# Mutating a minibinder against acyl-CoA thioester hydrolase

The target is acyl-CoA thioester hydrolase.

Target sequence: MTQSIPHAFPIGIDPADIDFMGHVNNASYLKWVQDAVVSHWQKLAPAEAVASHLWVALKHEITYRKPTFLGDDVIATVLLEKVQGARAFYATVIRRGEEVLAEVKSSWCCLDAETLKPARLARDIVEQFFQRGDAPMPATGLVERR

Starting binder: QTLAEYLRQLSPQDRSLVTSQISQNRAMKEFDADFDSEMTVIIEPVFEDEDEDEFPGGATGVYVQVTIKTDEQTQNFLYIFDLEGDDDDQ

Folding the sequences together gives this model.
């Protein structure tokens, strides 16, 4: 595994999230992160994996850089940094154009959809989130197979 | 219907979202966002059995740490919110 595949997720700003100060409530940033991470999973994982797995947010670390206003064109860029068993670690950057509005690190637990207990992510599923290393590697192009 | 009962009716992903929104709203009632300073919020669930490394089916509370960093100082604020005993907020 050499490079995480980024996911750009457009943020829909709800007018109800604008507080009396005229900017988006800071709590809304967490909803954006969760929606963006789930969207990333649903886009890259095989359909069978999406149907059989659920995600629970465990930890968010959010650094707030700039306020968000109604009418802003906001995009969250999501990267899967690593997986350790049932846990996935994500980085998300929320931007308005080239301006960083917030930087987020989050961790998640994967559950089996039927038992609701932690489920280890299979390596072949994890590999869908990374570009194959075969272009820069002289070897086989089968790196990260389990 | 209690908050805990409502949360159990949701999918795990919807439950995680609602729990995160509830914890953020409570933390944000303690202070306004400060975009003139570097503010970092760390939010993580608290489970009843603190000796377990196992997850998750539902948090009983949320731990929130707010760090505010300026050129002159760094301040940290720590909060714990109890989700299951919080029927008054429904």
């Amino acid at each position: 595994m050499t490079q995480s595949i980024p996911h750009a997720f457009p943020i829909g700003i709800d007018p109800a999230d604008i507080d009396f100060m005229g900017h988006v409530n800071n709590a809304s940033y967490l909803k954006w992160v969760q929606d963006a991470v789930v969207s990333h999973w649903q886009k890259l994982a095989p359909a069978e994996a999406v149907a059989s797995h659920l995600w629970v947010a465990l930890k968010h670390e959010i650094t707030y850089r700039k306020p968000t206003f109604l009418g802003d064109d906001v995009i969250a860029t999501v990267l899967l940094e690593k997986v350790q068993g049932a846990r996935a670690f994500y980085a998300t950057v929320i931007r308005r154009g080239e301006e960083v509005l917030a930087e987020v690190k989050s961790s998640w637990c994967c559950l089996d959809a039927e038992t609701l207990k932690p489920a280890r992510l299979a390596r072949d599923i994890v590999e869908q989130f990374f570009q194959r290393g075969d272009a820069p590697m002289p070897a086989t192009g089968l790196v990260e197979r389990r | 219907q209690t908050l805990a009962e409502y949360l159990r009716q949701l999918s795990p992903q919807d439950r995680s979202l609602v729990t995160s929104q509830i914890s953020q709203n409570r933390a944000m009632k303690e202070f306004d966002a400060d975009f003139d300073s570097e503010m970092t919020v760390i939010i993580e669930p608290v489970f009843e059995d603190e000796d377990e490394d196992e997850f998750p089916g539902g948090a009983t509370g949320v731990y929130v740490q707010v760090t505010i960093k300026t050129d002159e100082q760094t301040q940290n604020f720590l909060y714990i919110f109890d989700l299951e005993g919080d029927d008054d907020d429904q």

All structures and binding outcomes here are computed rather than measured.

## Glu38His and Thr40Phe

Of the starting design and the Glu38His/Thr40Phe mutant, the better predicted binder is by far the starting design, which remains the working design. On the binder's first strand, Glu38 forms a salt bridge with target Arg65, and Thr40 hydrogen-bonds to target Thr63. Histidine lacks the negative charge and phenylalanine the hydroxyl. The mutant cannot be placed reliably on the target, and either mutation could be responsible.

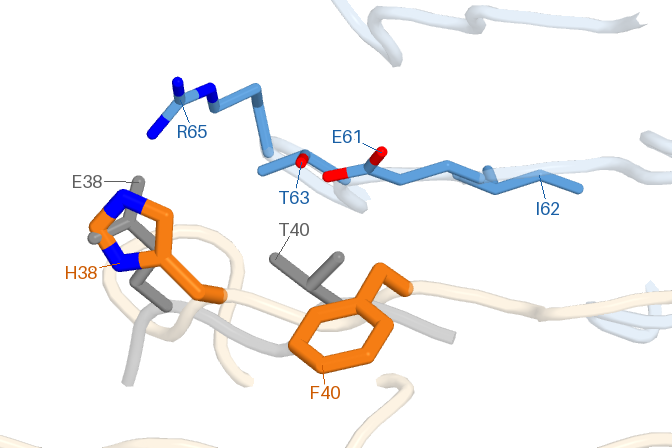
Glu38His and Thr40Phe overlaid on the earlier pose, with old side chains gray, new ones orange, and target Glu61, Ile62, Thr63 and Arg65 blue. The close-ups each come from a single predicted structure, whose polar contacts are dashed; the text counts only contacts that most of the models share.

## Pro45Ser and Phe55Asp

With Pro45Ser and Phe55Asp, predicted binding improves, and both are carried forward. Binder Pro45 rests against target Leu58 but has no backbone NH to donate. Serine has one, and a backbone hydrogen bond to Leu58 appears, extending the pairing between binder and target strands. In a binder loop, Asp55 settles against target Pro118, which Phe55 only grazes. The longer pairing is a plausible cause, although the pose also shifts and neither mutation is tested alone.

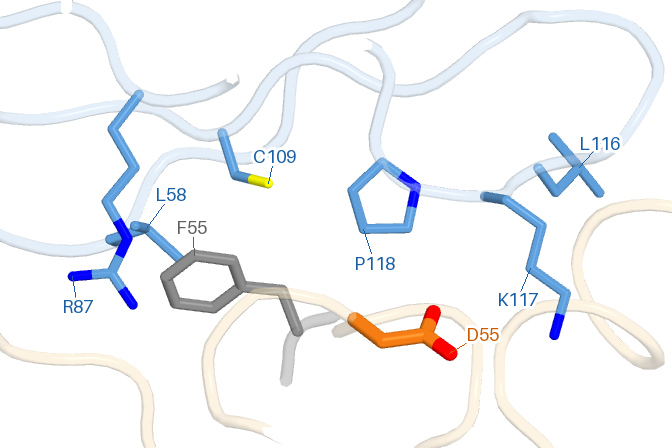
Phe55Asp with target residues including Arg87, Lys117 and Pro118.

## Met39Gln

The Met39Gln mutation is computed to be detrimental and is set aside. This position on the binder's first strand keeps its backbone hydrogen bond to target Tyr64, but glutamine loses methionine's packing against that residue. In this setting, the more polar side chain may lie less readily against the ring.

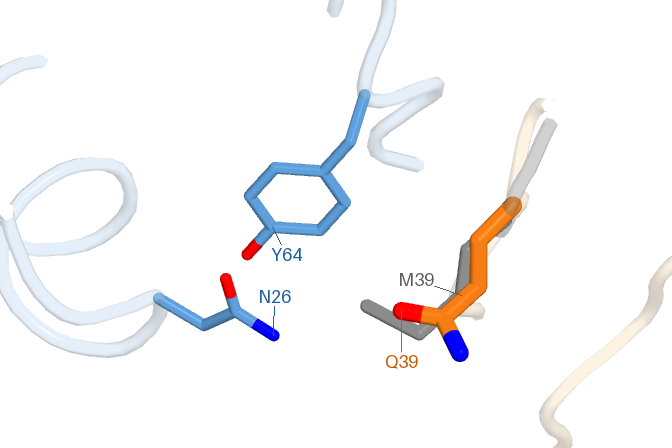
Met39Gln beside target Asn26 and Tyr64.

## Asp32Asn and Phe35Pro

Between the working design and the Asp32Asn/Phe35Pro mutant, the prediction favors the mutant, which takes over. Binder Asp32 lies near target Asp19, so neutral asparagine may relieve repulsion. In the same binder loop, proline gives up Phe35's contacts with target His23, Tyr64, Lys66 and Pro67.

Neither new residue holds a steady contact, but the pose shifts. On the binder's second helix, Pro12 now meets target Val56, while Gln13 touches target Gln34 and hydrogen-bonds to the backbone of target Trp55. The pair's benefit may therefore arise partly at a distance.

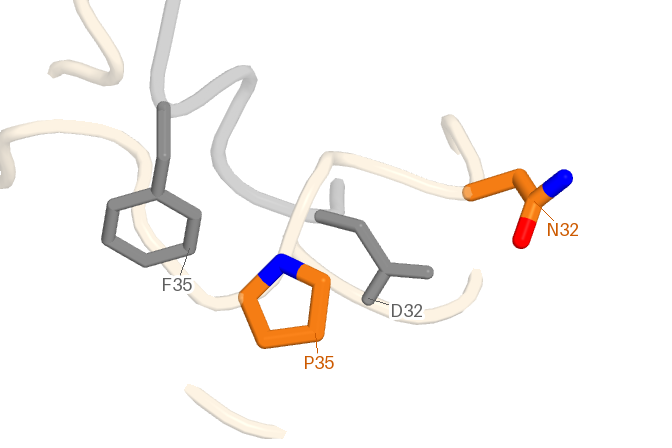
Asp32Asn and Phe35Pro, with the old binder overlaid on the new pose.

## Val41Arg and Glu44Leu

Predicted binding worsens sharply with Val41Arg and Glu44Leu, so neither is kept. Binder Val41 pairs with the backbone of target Ile62 and sits against target Tyr64, while binder Glu44 lies along target Lys59. A long, charged arginine may fit valine's space poorly, and leucine removes a negative charge beside a lysine. With no dependable pose for the mutant, both explanations are tentative.

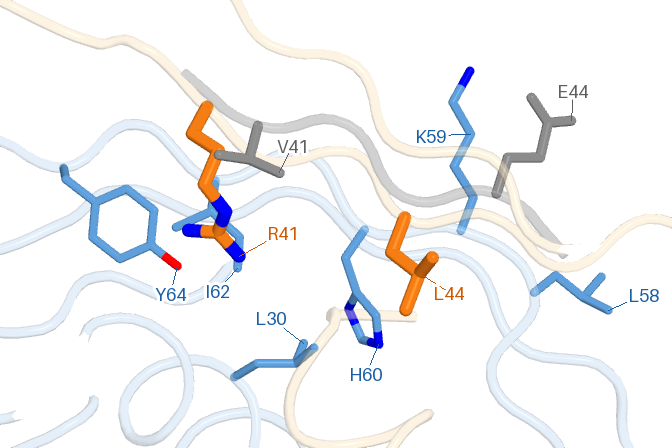
Val41Arg and Glu44Leu overlaid on the earlier pose, near target Lys59, Ile62 and Tyr64.

## Met39Phe and Ile43Val

Together, Met39Phe and Ile43Val are predicted to be highly detrimental and are dropped. Locally, little looks amiss: both strand positions keep their backbone hydrogen bonds, binder Phe39 lies against target Tyr64, and binder Val43 touches target Leu30. The pose shifts, however, and binder Pro12 and Gln13 lose their recently gained contacts. Reshaping the strand's side chains may unseat the helix, at a cost that new contacts elsewhere do not repay.

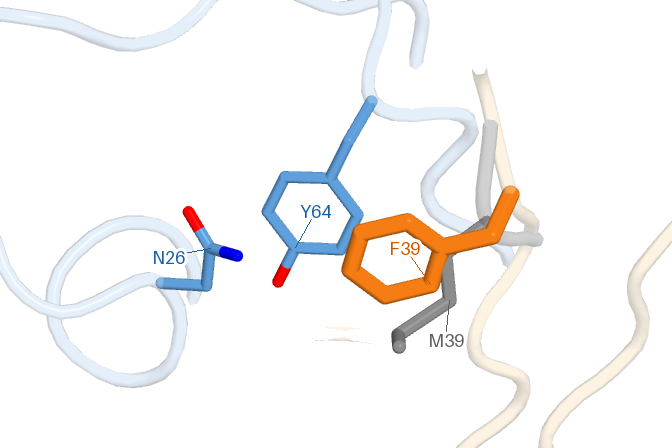
Met39Phe beside target Asn26 and Tyr64.

## Ile42His and Glu44Tyr

Set against the Ile42His/Glu44Tyr mutant, the working design is expected to bind far better, and it stays. Binder Ile42 spans target Lys59 and Glu61, whereas histidine reaches only Glu61. Binder Tyr44 still touches Lys59 but cannot complement its charge. Farther along the strand, binder Phe47 loses contact with target Leu58. These losses may add up to a looser fit.

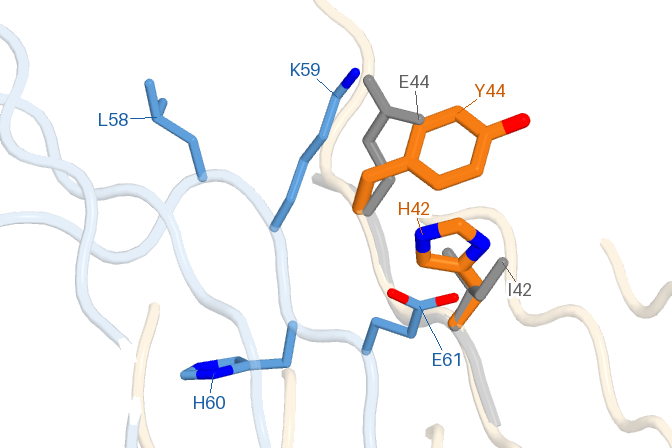
Ile42His and Glu44Tyr opposite target Leu58, Lys59, His60 and Glu61.

## Gln21His and Phe47Val

The verdict on Gln21His with Phe47Val is much weaker predicted binding, and both are discarded. On the binder's second helix, Gln21 hydrogen-bonds to the backbone of target Ala27; on its first strand, Phe47 leans on target Leu58. Neither replacement keeps a steady contact, and the pose moves. Histidine may be unable to match the geometry of glutamine's flexible amide, and valine lacks phenylalanine's reach.

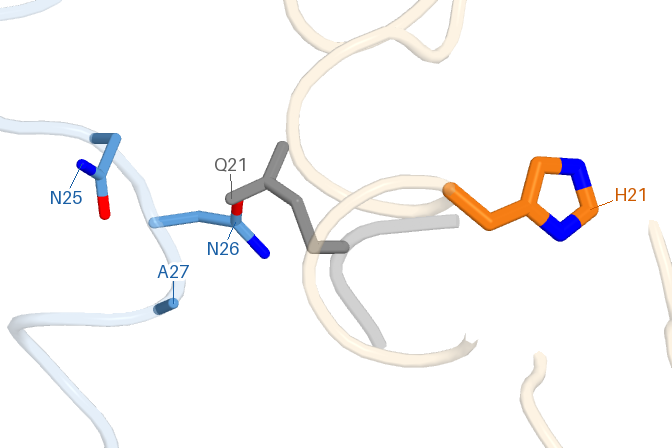
Gln21His near target Asn25, Asn26 and Ala27.

## Glu38Val and Ile43Thr

The calculation finds Glu38Val with Ile43Thr severely detrimental, leaving the working design unchanged. No trustworthy pose emerges. Valine cannot reproduce binder Glu38's salt bridge with target Arg65, and threonine puts a smaller, polar side chain where binder Ile43 pairs with target His60. Either change could unsettle the strand.

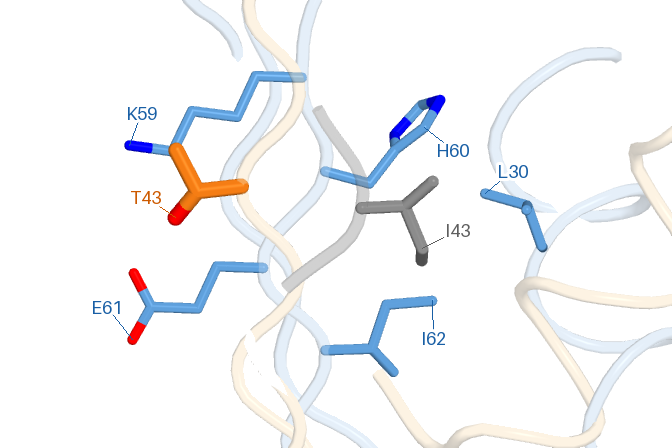
Ile43Thr overlaid on the earlier pose, near target Leu30, His60 and Ile62.

## Glu38Gln

Of the working design and the Glu38Gln mutant, neither is the clearly better predicted binder, so Glu38 stays. The salt bridge with target Arg65 becomes a hydrogen bond. Apparently a polar partner of similar length is enough, which suggests that losing this charge does not by itself explain the earlier double mutants at position 38.

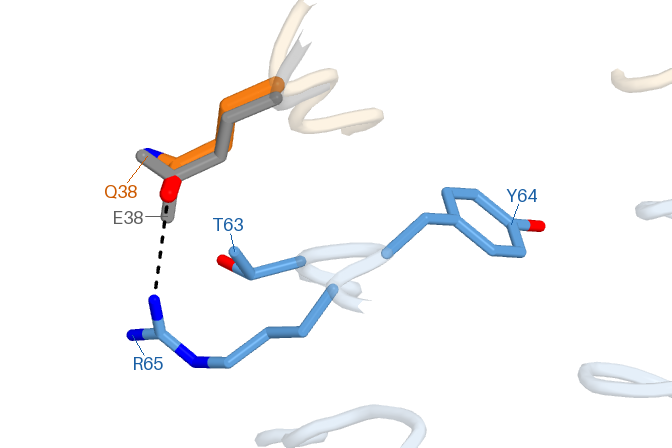
Glu38Gln beside target Thr63, Tyr64 and Arg65.

## Met39Gln and Ile80Thr

Modelled binding worsens with Met39Gln and Ile80Thr, and the pair is not adopted. Binder Gln39 again keeps the backbone bond to target Tyr64 without the packing. The pose shifts, costing binder Pro12 and Gln13 contacts with target Val56, Gln34 and Trp55. Position 80, on the binder's third strand, has no lasting target contact before or after, so any effect it has is probably indirect.

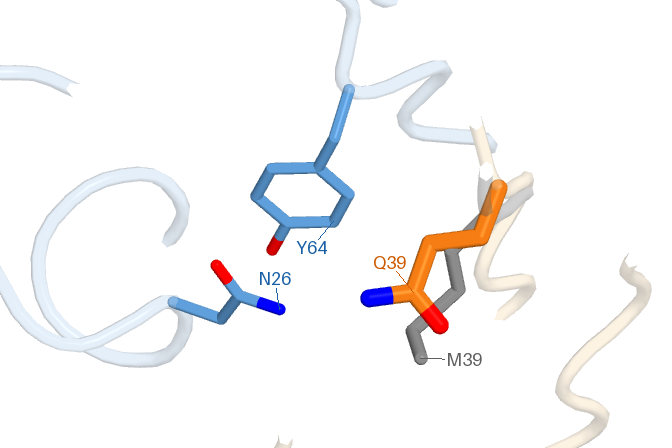
Met39Gln with target Asn26 and Tyr64.

## Glu38Lys and Ile42Leu

Glu38Lys with Ile42Leu comes out as detrimental in the prediction, and neither is retained. Binder Lys38 puts a positive charge beside target Arg65, replacing attraction with likely repulsion. Binder Leu42 preserves the contacts with target Lys59 and Glu61, but the pose shifts and binder Pro12 and Gln13 again lose contacts. The charge reversal is the more obvious suspect, though it is not tested alone.

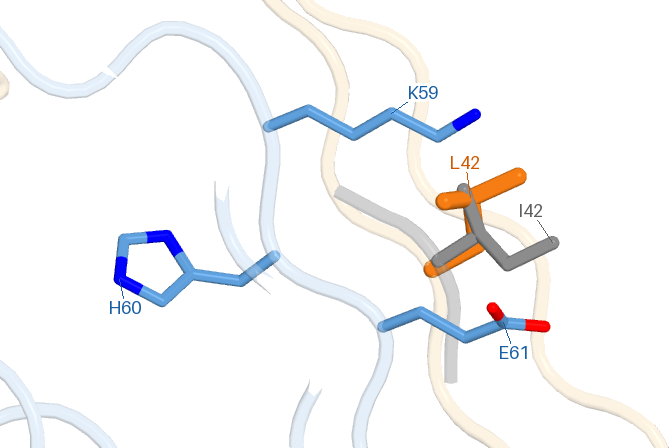
Ile42Leu opposite target Lys59, His60 and Glu61.

## Pro56Val

Between the working design and the Pro56Val mutant, the prediction has no real preference, and proline remains. In this binder loop, proline makes no consistent target contact, whereas valine nestles against target Val56 and Leu111. The hydrophobic match looks sensible, but added contacts need not strengthen predicted binding.

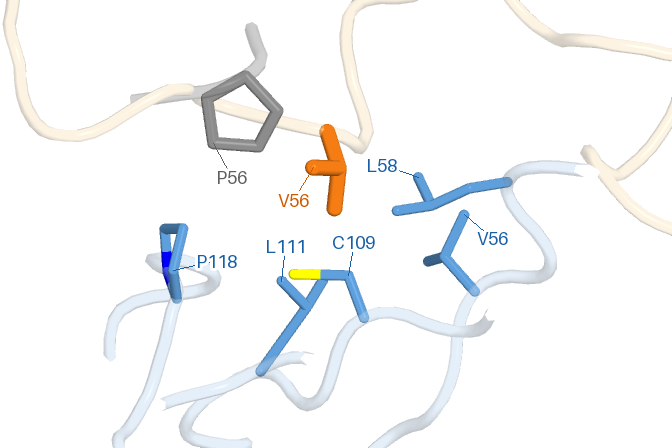
Binder Pro56Val near target Val56, Cys109 and Leu111.

## Met39Gln, revisited

With Met39Gln alone, predicted binding improves greatly, and this mutant becomes the working design. Glutamine now keeps both the backbone bond and the packing with target Tyr64. Binder Pro12 trades target Val56 for Leu111 and Leu116, and binder Gln13 settles against target Trp55, although binder Gln24 loses a hydrogen bond to target Asn26.

The same mutation is unfavorable before Asp32Asn and Phe35Pro are in place, so that pair appears to change what position 39 prefers. The unfavorable Met39Gln/Ile80Thr mutant differs from this one only at position 80, which implicates Ile80Thr, perhaps through the binder's own fold.

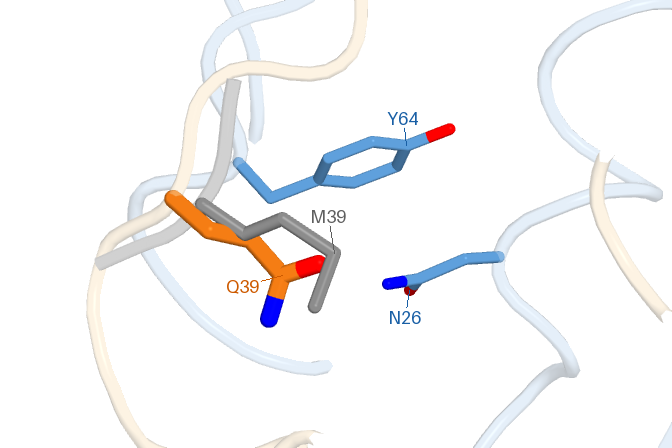
Met39Gln next to target Asn26 and Tyr64.

## Asp36Phe

Asp36Phe is computed to be strongly detrimental and is left out. In the loop before the binder's first strand, Asp36 only brushes target His23 and Pro67. Phenylalanine presses against both, plus target Tyr64, Arg65 and Lys66. But the pose changes, and binder Pro12 leaves target Leu111 and Leu116. The ring may gain its local fit at the helix's expense.

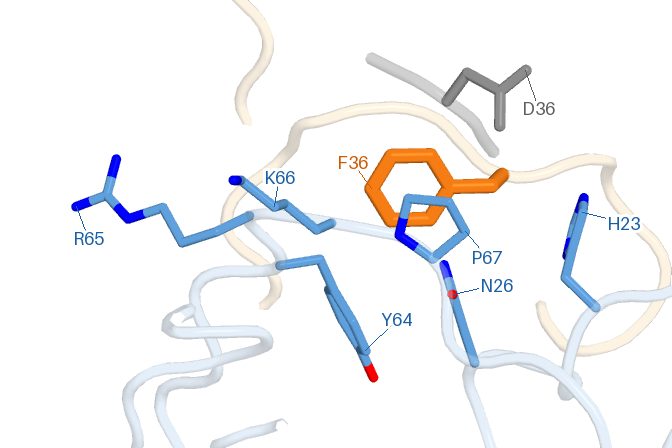
Asp36Phe among target His23, Tyr64, Arg65, Lys66 and Pro67.

## Ala33Val

Compared with the Ala33Val mutant, the working design is much the better predicted binder and is kept. Ala33, in a binder loop, has no regular target partner, while valine gains a hydrogen bond through its backbone to target Asn26. Again the binder shifts, separating its Pro12 from target Leu111 and Leu116 and its Gln13 from target Gln34. The branched side chain may favor a loop shape that seats the helix less well.

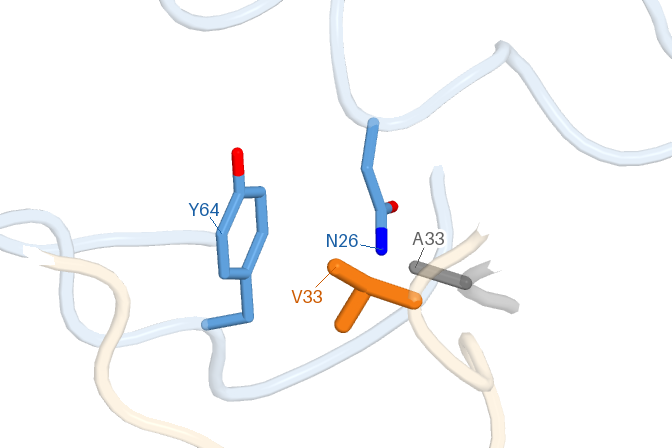
Ala33Val near target Asn26 and Tyr64, with the old binder overlaid on the new pose.

## Gln9Ser and Gln24Leu

Predicted binding holds steady with Gln9Ser and Gln24Leu, so neither is carried forward. Position 9, on the binder's first helix, has no persistent target contact in either form. On the second helix, Leu24 gives up glutamine's hydrogen bond to target Tyr64 but touches target Asn26 as well as Ala27, perhaps an even exchange.

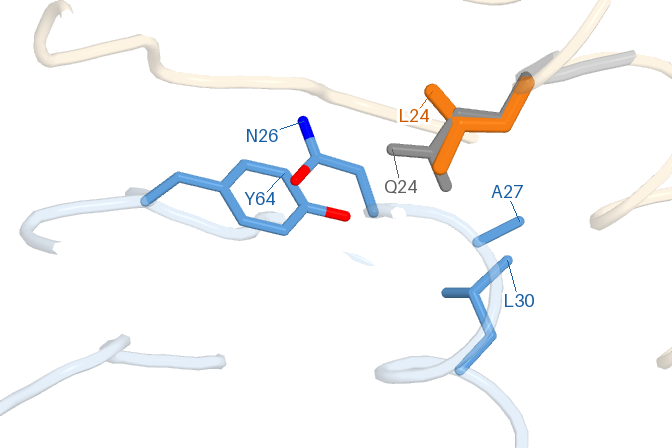
Gln24Leu among target Asn26, Ala27, Leu30 and Tyr64.

## What the target wants from a binder

The best design overall carries Asp32Asn, Phe35Pro, Met39Gln, Pro45Ser and Phe55Asp. It is predicted to bind far better than the starting design, with a confidently modelled interface.

Final binder: QTLAEYLRQLSPQDRSLVTSQISQNRAMKEFNADPDSEQTVIIESVFEDEDEDEDPGGATGVYVQVTIKTDEQTQNFLYIFDLEGDDDDQ

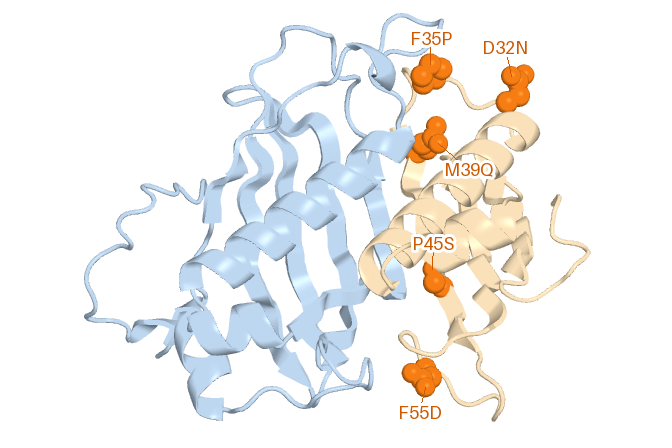
The final complex, with the target pale blue, the binder pale orange and the mutated side chains as orange spheres.

The predictions favor a binder strand whose positions 39, 41, 43 and 45 pair backbone to backbone with target Tyr64, Ile62, His60 and Leu58. The favored version has hydrophobic Val41 and Ile43, a free backbone NH at 45, and glutamine at 39 provided the preceding loop carries Asn32 and Pro35. Binder position 38 accepts glutamate or glutamine opposite target Arg65. Binder Thr40, Ile42, Glu44 and Phe47 seem worth preserving, though the evidence comes only from double mutants.

They also favor a well-seated second helix, with binder Pro12 against target Leu111 and Leu116, and the amides of binder Gln13 and Gln21 bonded to the target backbone at Trp55 and Ala27. They argue against placing like charges near target Arg65 or Asp19, making binder Ile80 polar, and adding bulk at binder positions 33 or 36, where a new local contact comes with a displaced helix.